User: The target is a gammaproteobacterial ribonuclease P protein component: MDLGFGRQYRLLTPAHFKRVFDGATCKASGPGILLLARHNDLEHARLGLVIARKSVRHAVDRNRIKRVARESFRHTRAELGNIDIVVLARKGLGELDSAALHTLYGQLWRRLIKAADKHSSRTTGHP

The starting nanobody is: QLQLVESGGGLVQAGGSLRLSCTASGFTYQMGWFRQGPGKEREFVASITNLGIEINYADSVKGRFTISRDNAKNTLYLQMNSLKSEDTAVYYCAAQKTTFSDGDLEVSGFEYWGKGTRVTVSS

Folding the sequences together gives this model.
């Protein structure tokens, strides 16, 4: 278990991922990456990652993508609110070094927060 | 363990239409259709991710075939229009292998396959 990223903050099962895929209400994209998000009924955000080997061929690159995503998420988790987030790695993401990935994730978290706030405002009066 | 069952094949005249279905027994991320014509190697036809936002077609079927899926039913579809004799083949449903590990969904190649459904396009 990753001590800095406990199981309560992770999407762990097929059902967790399917729920986001089937009902994502917010998304943010960048070069080689797509984030999907859906409101959850928890008191915190959760993160899941989807990485296809054909999109990021080298394990060292996949591990770097995952490590930076988790670290960046941990530092932003409180601001993300009650959403489940799936990070989809696409072709090209593996070419970014850690500094570029941190910058990219930071930009994408902010877009998700903004999109989630806009969605909530549009649905005021209903849960 | 994942089972894929195709249906909807049959005999159809050139220019006609046919809709294939494939039911999966569980969660899938990317699914696709492949086909194998008489005396030919299996070839890619179309693929679609769970979200439906990444859709790919072989050049030979673009504009004529439409792939779609209904995730509530775990079902993949292929609408085939303007069929040609060259489309005669056994059509296979396929799904990517997925592995869940510590909050990661790792996706590899198309490793789950159905038994296929025959499509015959007559002149």
């Amino acid at each position: 278990m990753d001590l800095g990223f406990g199981r309560q903050y992770r999407l762990l099962t097929p059902a967790h991922f399917k729920r986001v895929f089937d009902g994502a209400t917010c998304k943010a994209s960048g070069p080689g990456i797509l984030l999907l998000a859906r409101h959850n009924d928890l008191e915190h955000a959760r993160l899941g990652l989807v990485i296809a080997r054909k999109s990021v061929r080298h394990a060292v690159d996949r591990n770097r993508i995952k490590r930076v995503a988790r670290e960046s998420f941990r530092h932003t988790r409180a601001e993300l609110g009650n959403i489940d987030i799936v990070v989809l790695a696409r072709k090209g993401l593996g070419e970014l070094d850690s500094a570029a990935l941190h910058t990219l994730y930071g930009q994408l978290w902010r877009r998700l927060i903004k999109a989630a706030d806009k969605h909530s405002s549009r649905t005021t009066g209903h849960p | 363990q994942l089972q894929l069952v195709e249906s909807g094949g049959g005999l159809v005249q050139a220019g006609g239409s046919l809709r294939l279905s494939c039911t999966a027994s569980g969660f899938t991320y990317q699914m696709g259709w492949f086909r194998q014509g008489p005396g030919k190697e299996r070839e890619f036809v179309a693929s679609i991710t769970n979200l439906g936002i990444e859709i790919n077609y072989a050049d030979s079927v673009k504009g004529r075939f439409t792939i779609s899926r209904d995730n509530a039913k775990n079902t993949l579809y292929l609408q085939m229009n303007s069929l040609k004799s060259e489309d005669t083949a056994v059509y296979y449903c396929a799904a990517q292998k997925t592995t869940f590990s510590d909050g990661d969904l790792e996706v590899s190649g198309f490793e789950y396959w159905g038994k296929g459904t025959r499509v015959t396009v007559s002149s």

Where does it sit?

Expert: It covers a hydrophobic patch around target Phe17, Phe21 and Val50, bordered by arginines and lysines, and pairs backbones with the target strand around Leu49 and Ile51. Numbering is sequential along each chain, not an antibody scheme. All structures and changes in binding here are predictions rather than measurements.

User: What do Y29F and D102L do?

Expert: They are predicted to destabilize the complex greatly. Binder Tyr29 lies against target Phe21, Val50 and Leu88, and binder Asp102 forms a salt bridge with target Arg10. The mutant has no reliable pose, so the lost hydroxyl, the lost charge or both could be responsible.

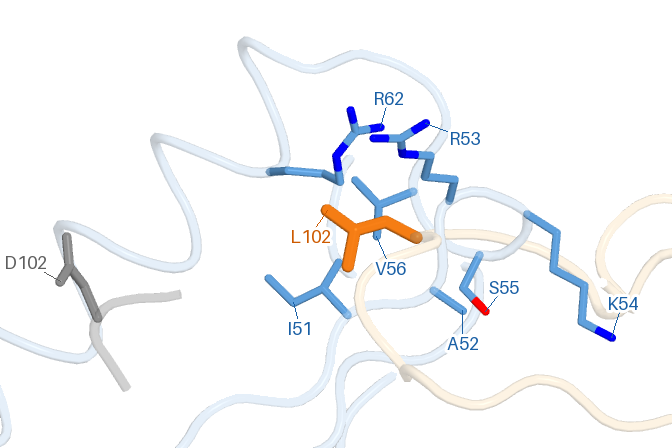
D102L overlaid on the starting pose, with the old side chain gray, the new one orange and target residues, including Arg53 and Arg62, blue. Each close-up shows one of several predicted models, with close polar atoms joined by dashes; the text counts only contacts that most of the models share.

User: And F27V with Q30M?

Expert: The predicted effect is negative. Binder Phe27 touches target Pro14, Lys18 and Phe21, while binder Gln30 hydrogen-bonds to target Lys54. The mutant's placement is uncertain, though valine plausibly covers less of the patch.

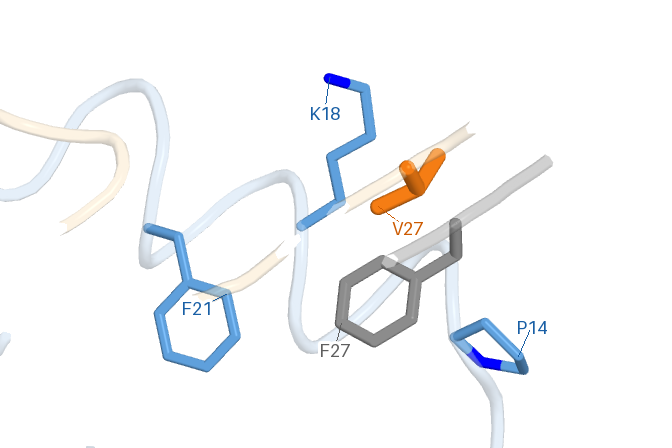
F27V with target Pro14, Lys18 and Phe21.

User: What about D104T?

Expert: This mutant is expected to be a stronger binder and becomes the working design. Aspartate forms salt bridges with target Lys66 and Arg70. Threonine still touches Lys66, hydrogen-bonds to Arg70 and adds packing against target Leu49 and Ile51. Its methyl and hydroxyl groups seem to suit this partly hydrophobic spot better than a charge.

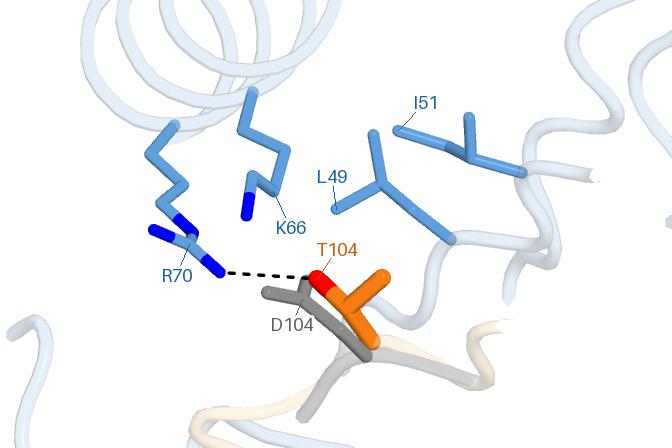
D104T with target Leu49, Ile51, Lys66 and Arg70.

User: How do F27R and L51I fare on that background?

Expert: The predicted effect is strongly negative. Binder Arg27 keeps only target Pro14, losing Lys18 and Phe21, and binder Ile51 keeps target Phe21 but trades Leu36 for Leu88. Binder Tyr29, Asn71 and Leu105 also lose contacts. A positive charge beside target Lys18 may be unfavorable, but neither mutation is isolated.

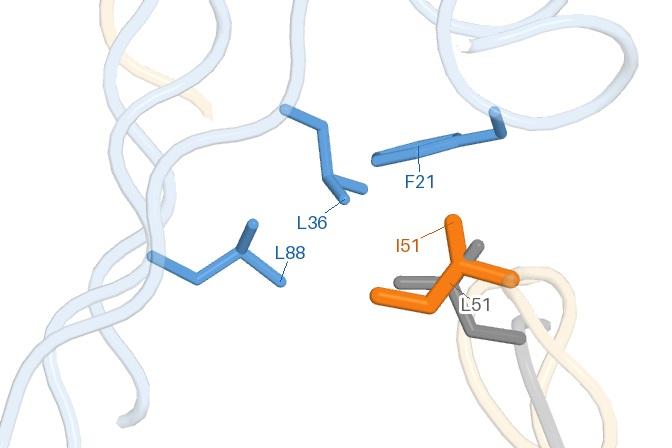
L51I with target Phe21, Leu36 and Leu88.

User: What about Q30D with F100W?

Expert: Predicted binding is essentially unchanged, so neither is kept. Binder position 30 has no persistent contact in the working design or the mutant. Binder Trp100 covers target Thr13, Pro14 and Phe17 as phenylalanine does, suggesting room for a larger ring, although binder Leu105 loses target Phe17.

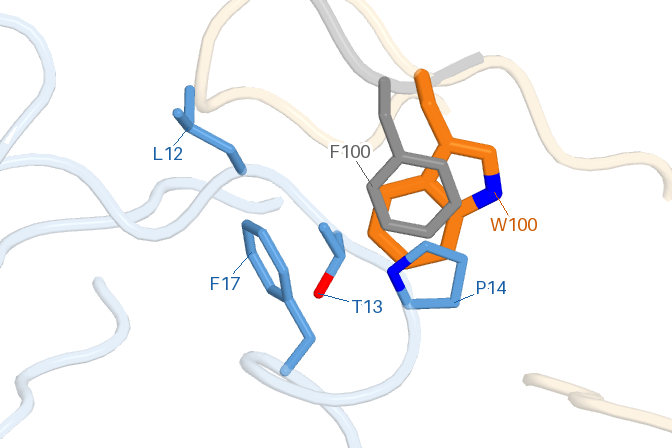
F100W with target Leu12, Thr13, Pro14 and Phe17.

User: And G103Y with L105A?

Expert: A much weaker binder is expected. Binder Gly103 and Leu105 both hydrogen-bond to the target strand's backbone, and the leucine nestles against target Phe17, Phe21 and Val50. No dependable pose emerges for the mutant; tyrosine may crowd the strand, and alanine may leave a cavity.

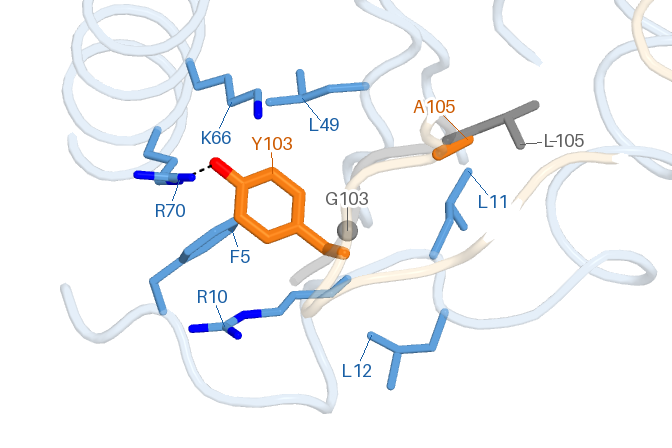
G103Y and L105A with target residues including Arg10, Leu49 and Arg70.

User: What does Q30Y do alone?

Expert: It is predicted to destabilize the complex. Tyrosine gains packing against target Lys54, but binder Leu105 loses target Phe21. The peripheral gain may come at the cost of more valuable central packing.

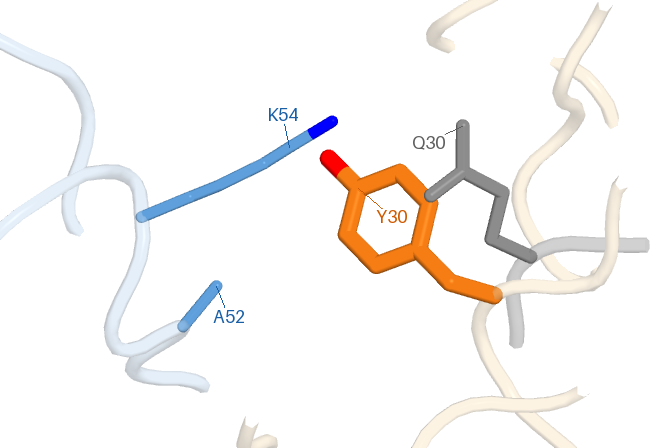
Q30Y with target Ala52 and Lys54.

User: And Q30T with F100L?

Expert: The predicted effect is sharply negative, and the mutant cannot be placed reliably. Binder Gln30 has no lasting contact to lose, whereas Phe100 covers target Thr13, Pro14 and Phe17. Losing that flat ring is a plausible cause, though the pair cannot establish it.

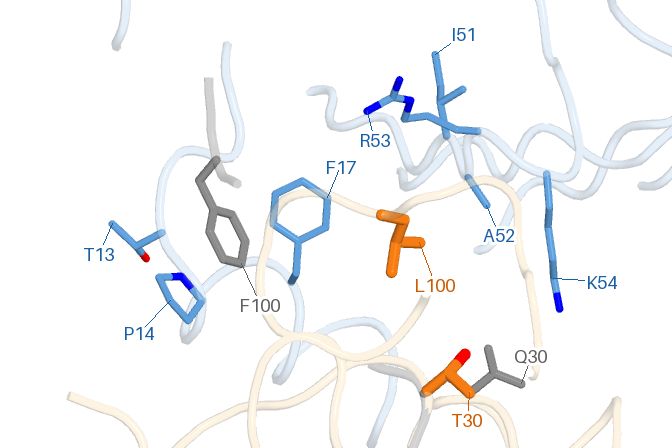
F100L and Q30T overlaid on the working design's pose, with target residues including Pro14, Phe17 and Lys54.

User: What happens with Y29R and F100Y?

Expert: Together they are predicted to destabilize the complex severely, leaving no trustworthy pose. Arginine brings charge to where binder Tyr29 meets hydrophobic target Phe21, Val50 and Leu88, while binder Tyr100 adds a hydroxyl to a packed ring. Either could contribute.

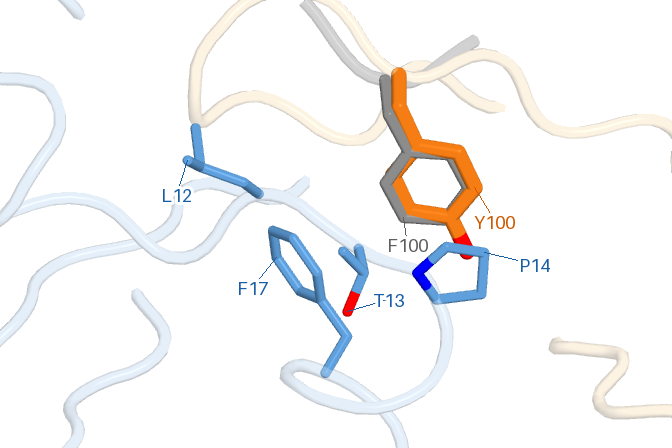
F100Y with target Leu12, Thr13, Pro14 and Phe17.

User: How about Y29W?

Expert: The predicted effect is neutral, and tyrosine stays. Tryptophan meets the same target Phe21, Val50 and Leu88, so either ring appears to serve. Binder Gln30 regains its hydrogen bond to target Lys54, while binder Phe27 loses target Lys18.

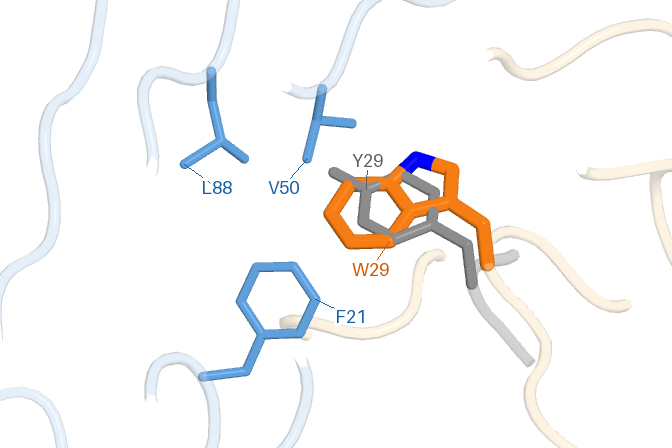
Y29W with target Phe21, Val50 and Leu88.

User: And F100S?

Expert: This mutant is expected to be a weaker binder. Serine hydrogen-bonds to the backbone of target Leu12, which apparently does not repay the lost ring packing against target Thr13, Pro14 and Phe17. Binder Leu105 also loses target Phe21.

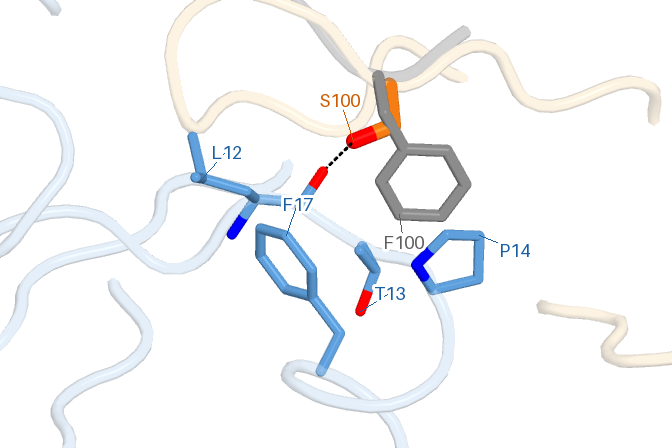
F100S with target Leu12, Thr13, Pro14 and Phe17.

User: What about Q30T with E54D?

Expert: They are predicted to stabilize the complex greatly, and both join the working design. Binder Glu54 reaches target Arg90 in the starting design but has no stable partner after D104T. Binder Asp54 makes that salt bridge, perhaps because a shorter side chain holds its charge more steadily. Binder Thr30 makes no lasting contact, but its contribution cannot be separated out.

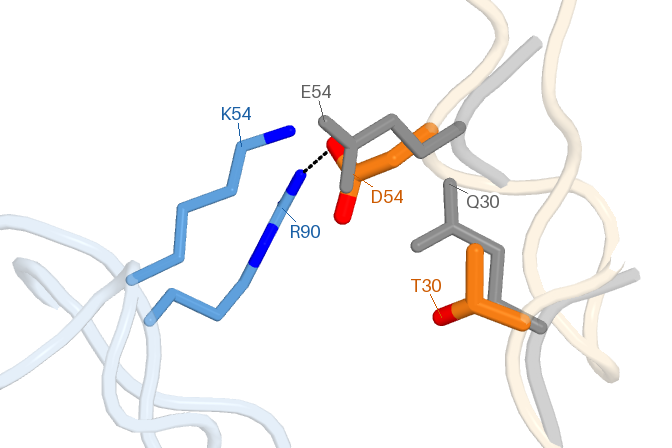
E54D and Q30T with target Lys54 and Arg90.

User: What do D102V and E106D do?

Expert: The mutant is expected to be a far weaker binder. Binder Asp102 pairs with target Arg10 and makes a backbone hydrogen bond to target Arg70; binder Glu106 pairs with target Lys66. The new pose is unresolved, but valine removes a charge and aspartate may fall short of the lysine.

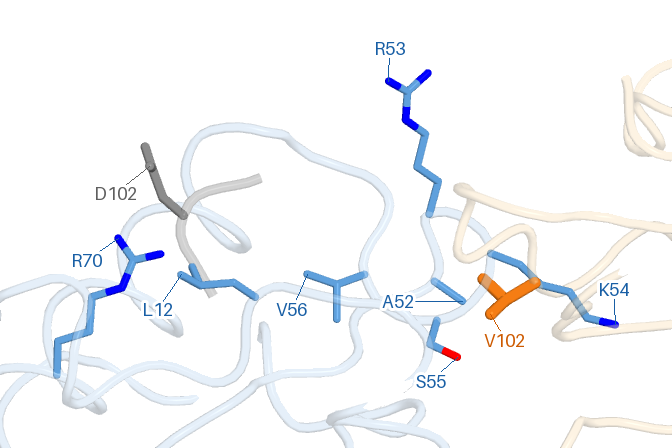
D102V overlaid on the working design's pose, with target residues including Leu12, Arg53 and Arg70.

User: And L105W?

Expert: Its predicted effect is strongly negative. The backbone bonds to target Leu49 and Ile51 survive, as does packing against Phe17 and Val50, but tryptophan trades target Phe21 for Pro14. Binder Phe100 shifts from target Pro14 to Leu12, and binder Glu106 gains a salt bridge to target Arg62. The bulky ring probably disturbs a patch that leucine fits well.

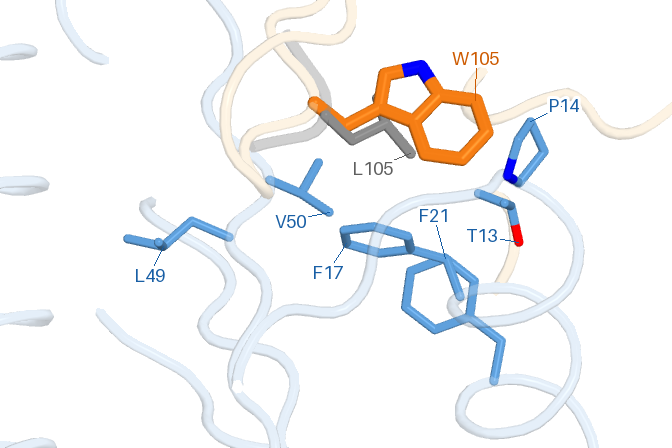
L105W with target residues including Pro14, Phe17, Phe21 and Val50.

User: How do N50I and S108D fare?

Expert: The predicted effect is positive, and both enter the working design. Binder Ile50 meets target Phe21 as asparagine does, but with a nonpolar surface. Binder Asp108 turns serine's simple contact with target Arg53 into a salt bridge. Either or both may explain the gain, which comes despite binder Phe27 losing target Lys18.

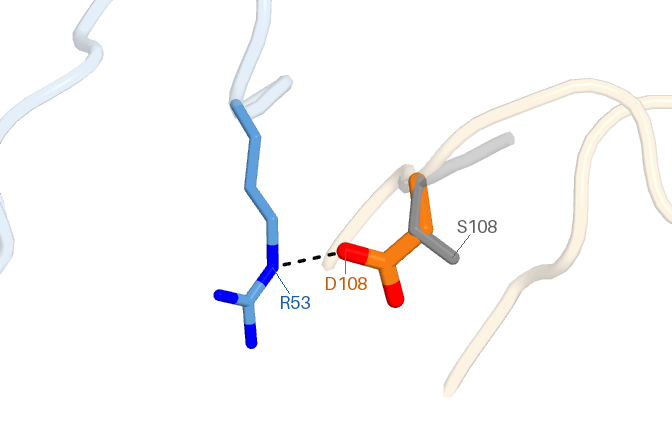
S108D with target Arg53.

User: What about F27L with G103S?

Expert: A large destabilization is predicted, with no well-defined pose. Binder Phe27 rests on target Pro14 and Phe21, and binder Gly103 bonds to the backbone of target Leu49. Leucine may cover less surface, and even serine may be too large for the glycine's place.

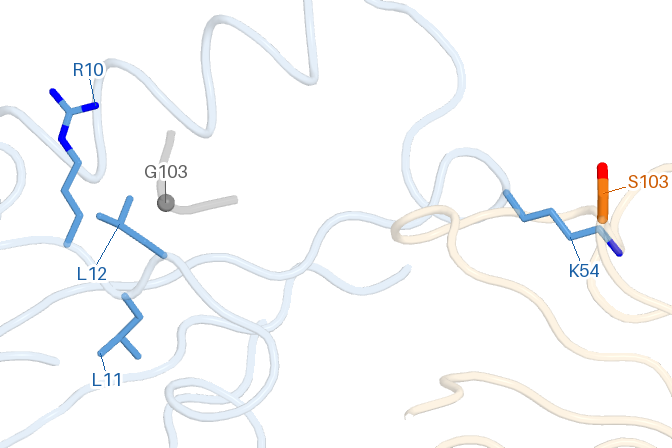
G103S overlaid on the working design's pose, with target Arg10, Leu11, Leu12 and Lys54.

User: Which design ranks highest overall?

Expert: The one carrying Q30T, N50I, E54D, D104T and S108D, which has a confidently modelled interface and is expected to bind far more strongly than the start: QLQLVESGGGLVQAGGSLRLSCTASGFTYTMGWFRQGPGKEREFVASITILGIDINYADSVKGRFTISRDNAKNTLYLQMNSLKSEDTAVYYCAAQKTTFSDGTLEVDGFEYWGKGTRVTVSS

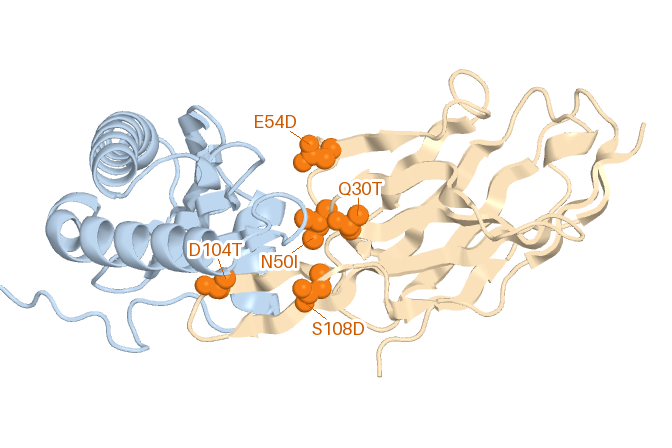
The whole final complex, with the target pale blue, the binder pale orange and side chains that differ from the start as orange spheres.

User: What does this target want from a binder?

Expert: The predictions favor hydrophobic cover around target Pro14, Phe17, Phe21 and Val50: aromatic rings at binder positions 27, 29 and 100, with aliphatic Ile50, Leu51 and Leu105. Binder Gly103, Leu105 and Val107 supply backbone pairing, and threonine is preferred to aspartate at 104. Around this core, binder Asp54, Asp102, Glu106 and Asp108 meet target Arg90, Arg10, Lys66 and Arg53, respectively.

On the binder, the predictions disfavor tryptophan at 105, serine at 100 and tyrosine at 30. Less certainly, since these mutations come in pairs, they also argue against replacing Gly103, shrinking Phe27 or Leu105, removing the charge at 102, or putting arginine on the hydrophobic patch.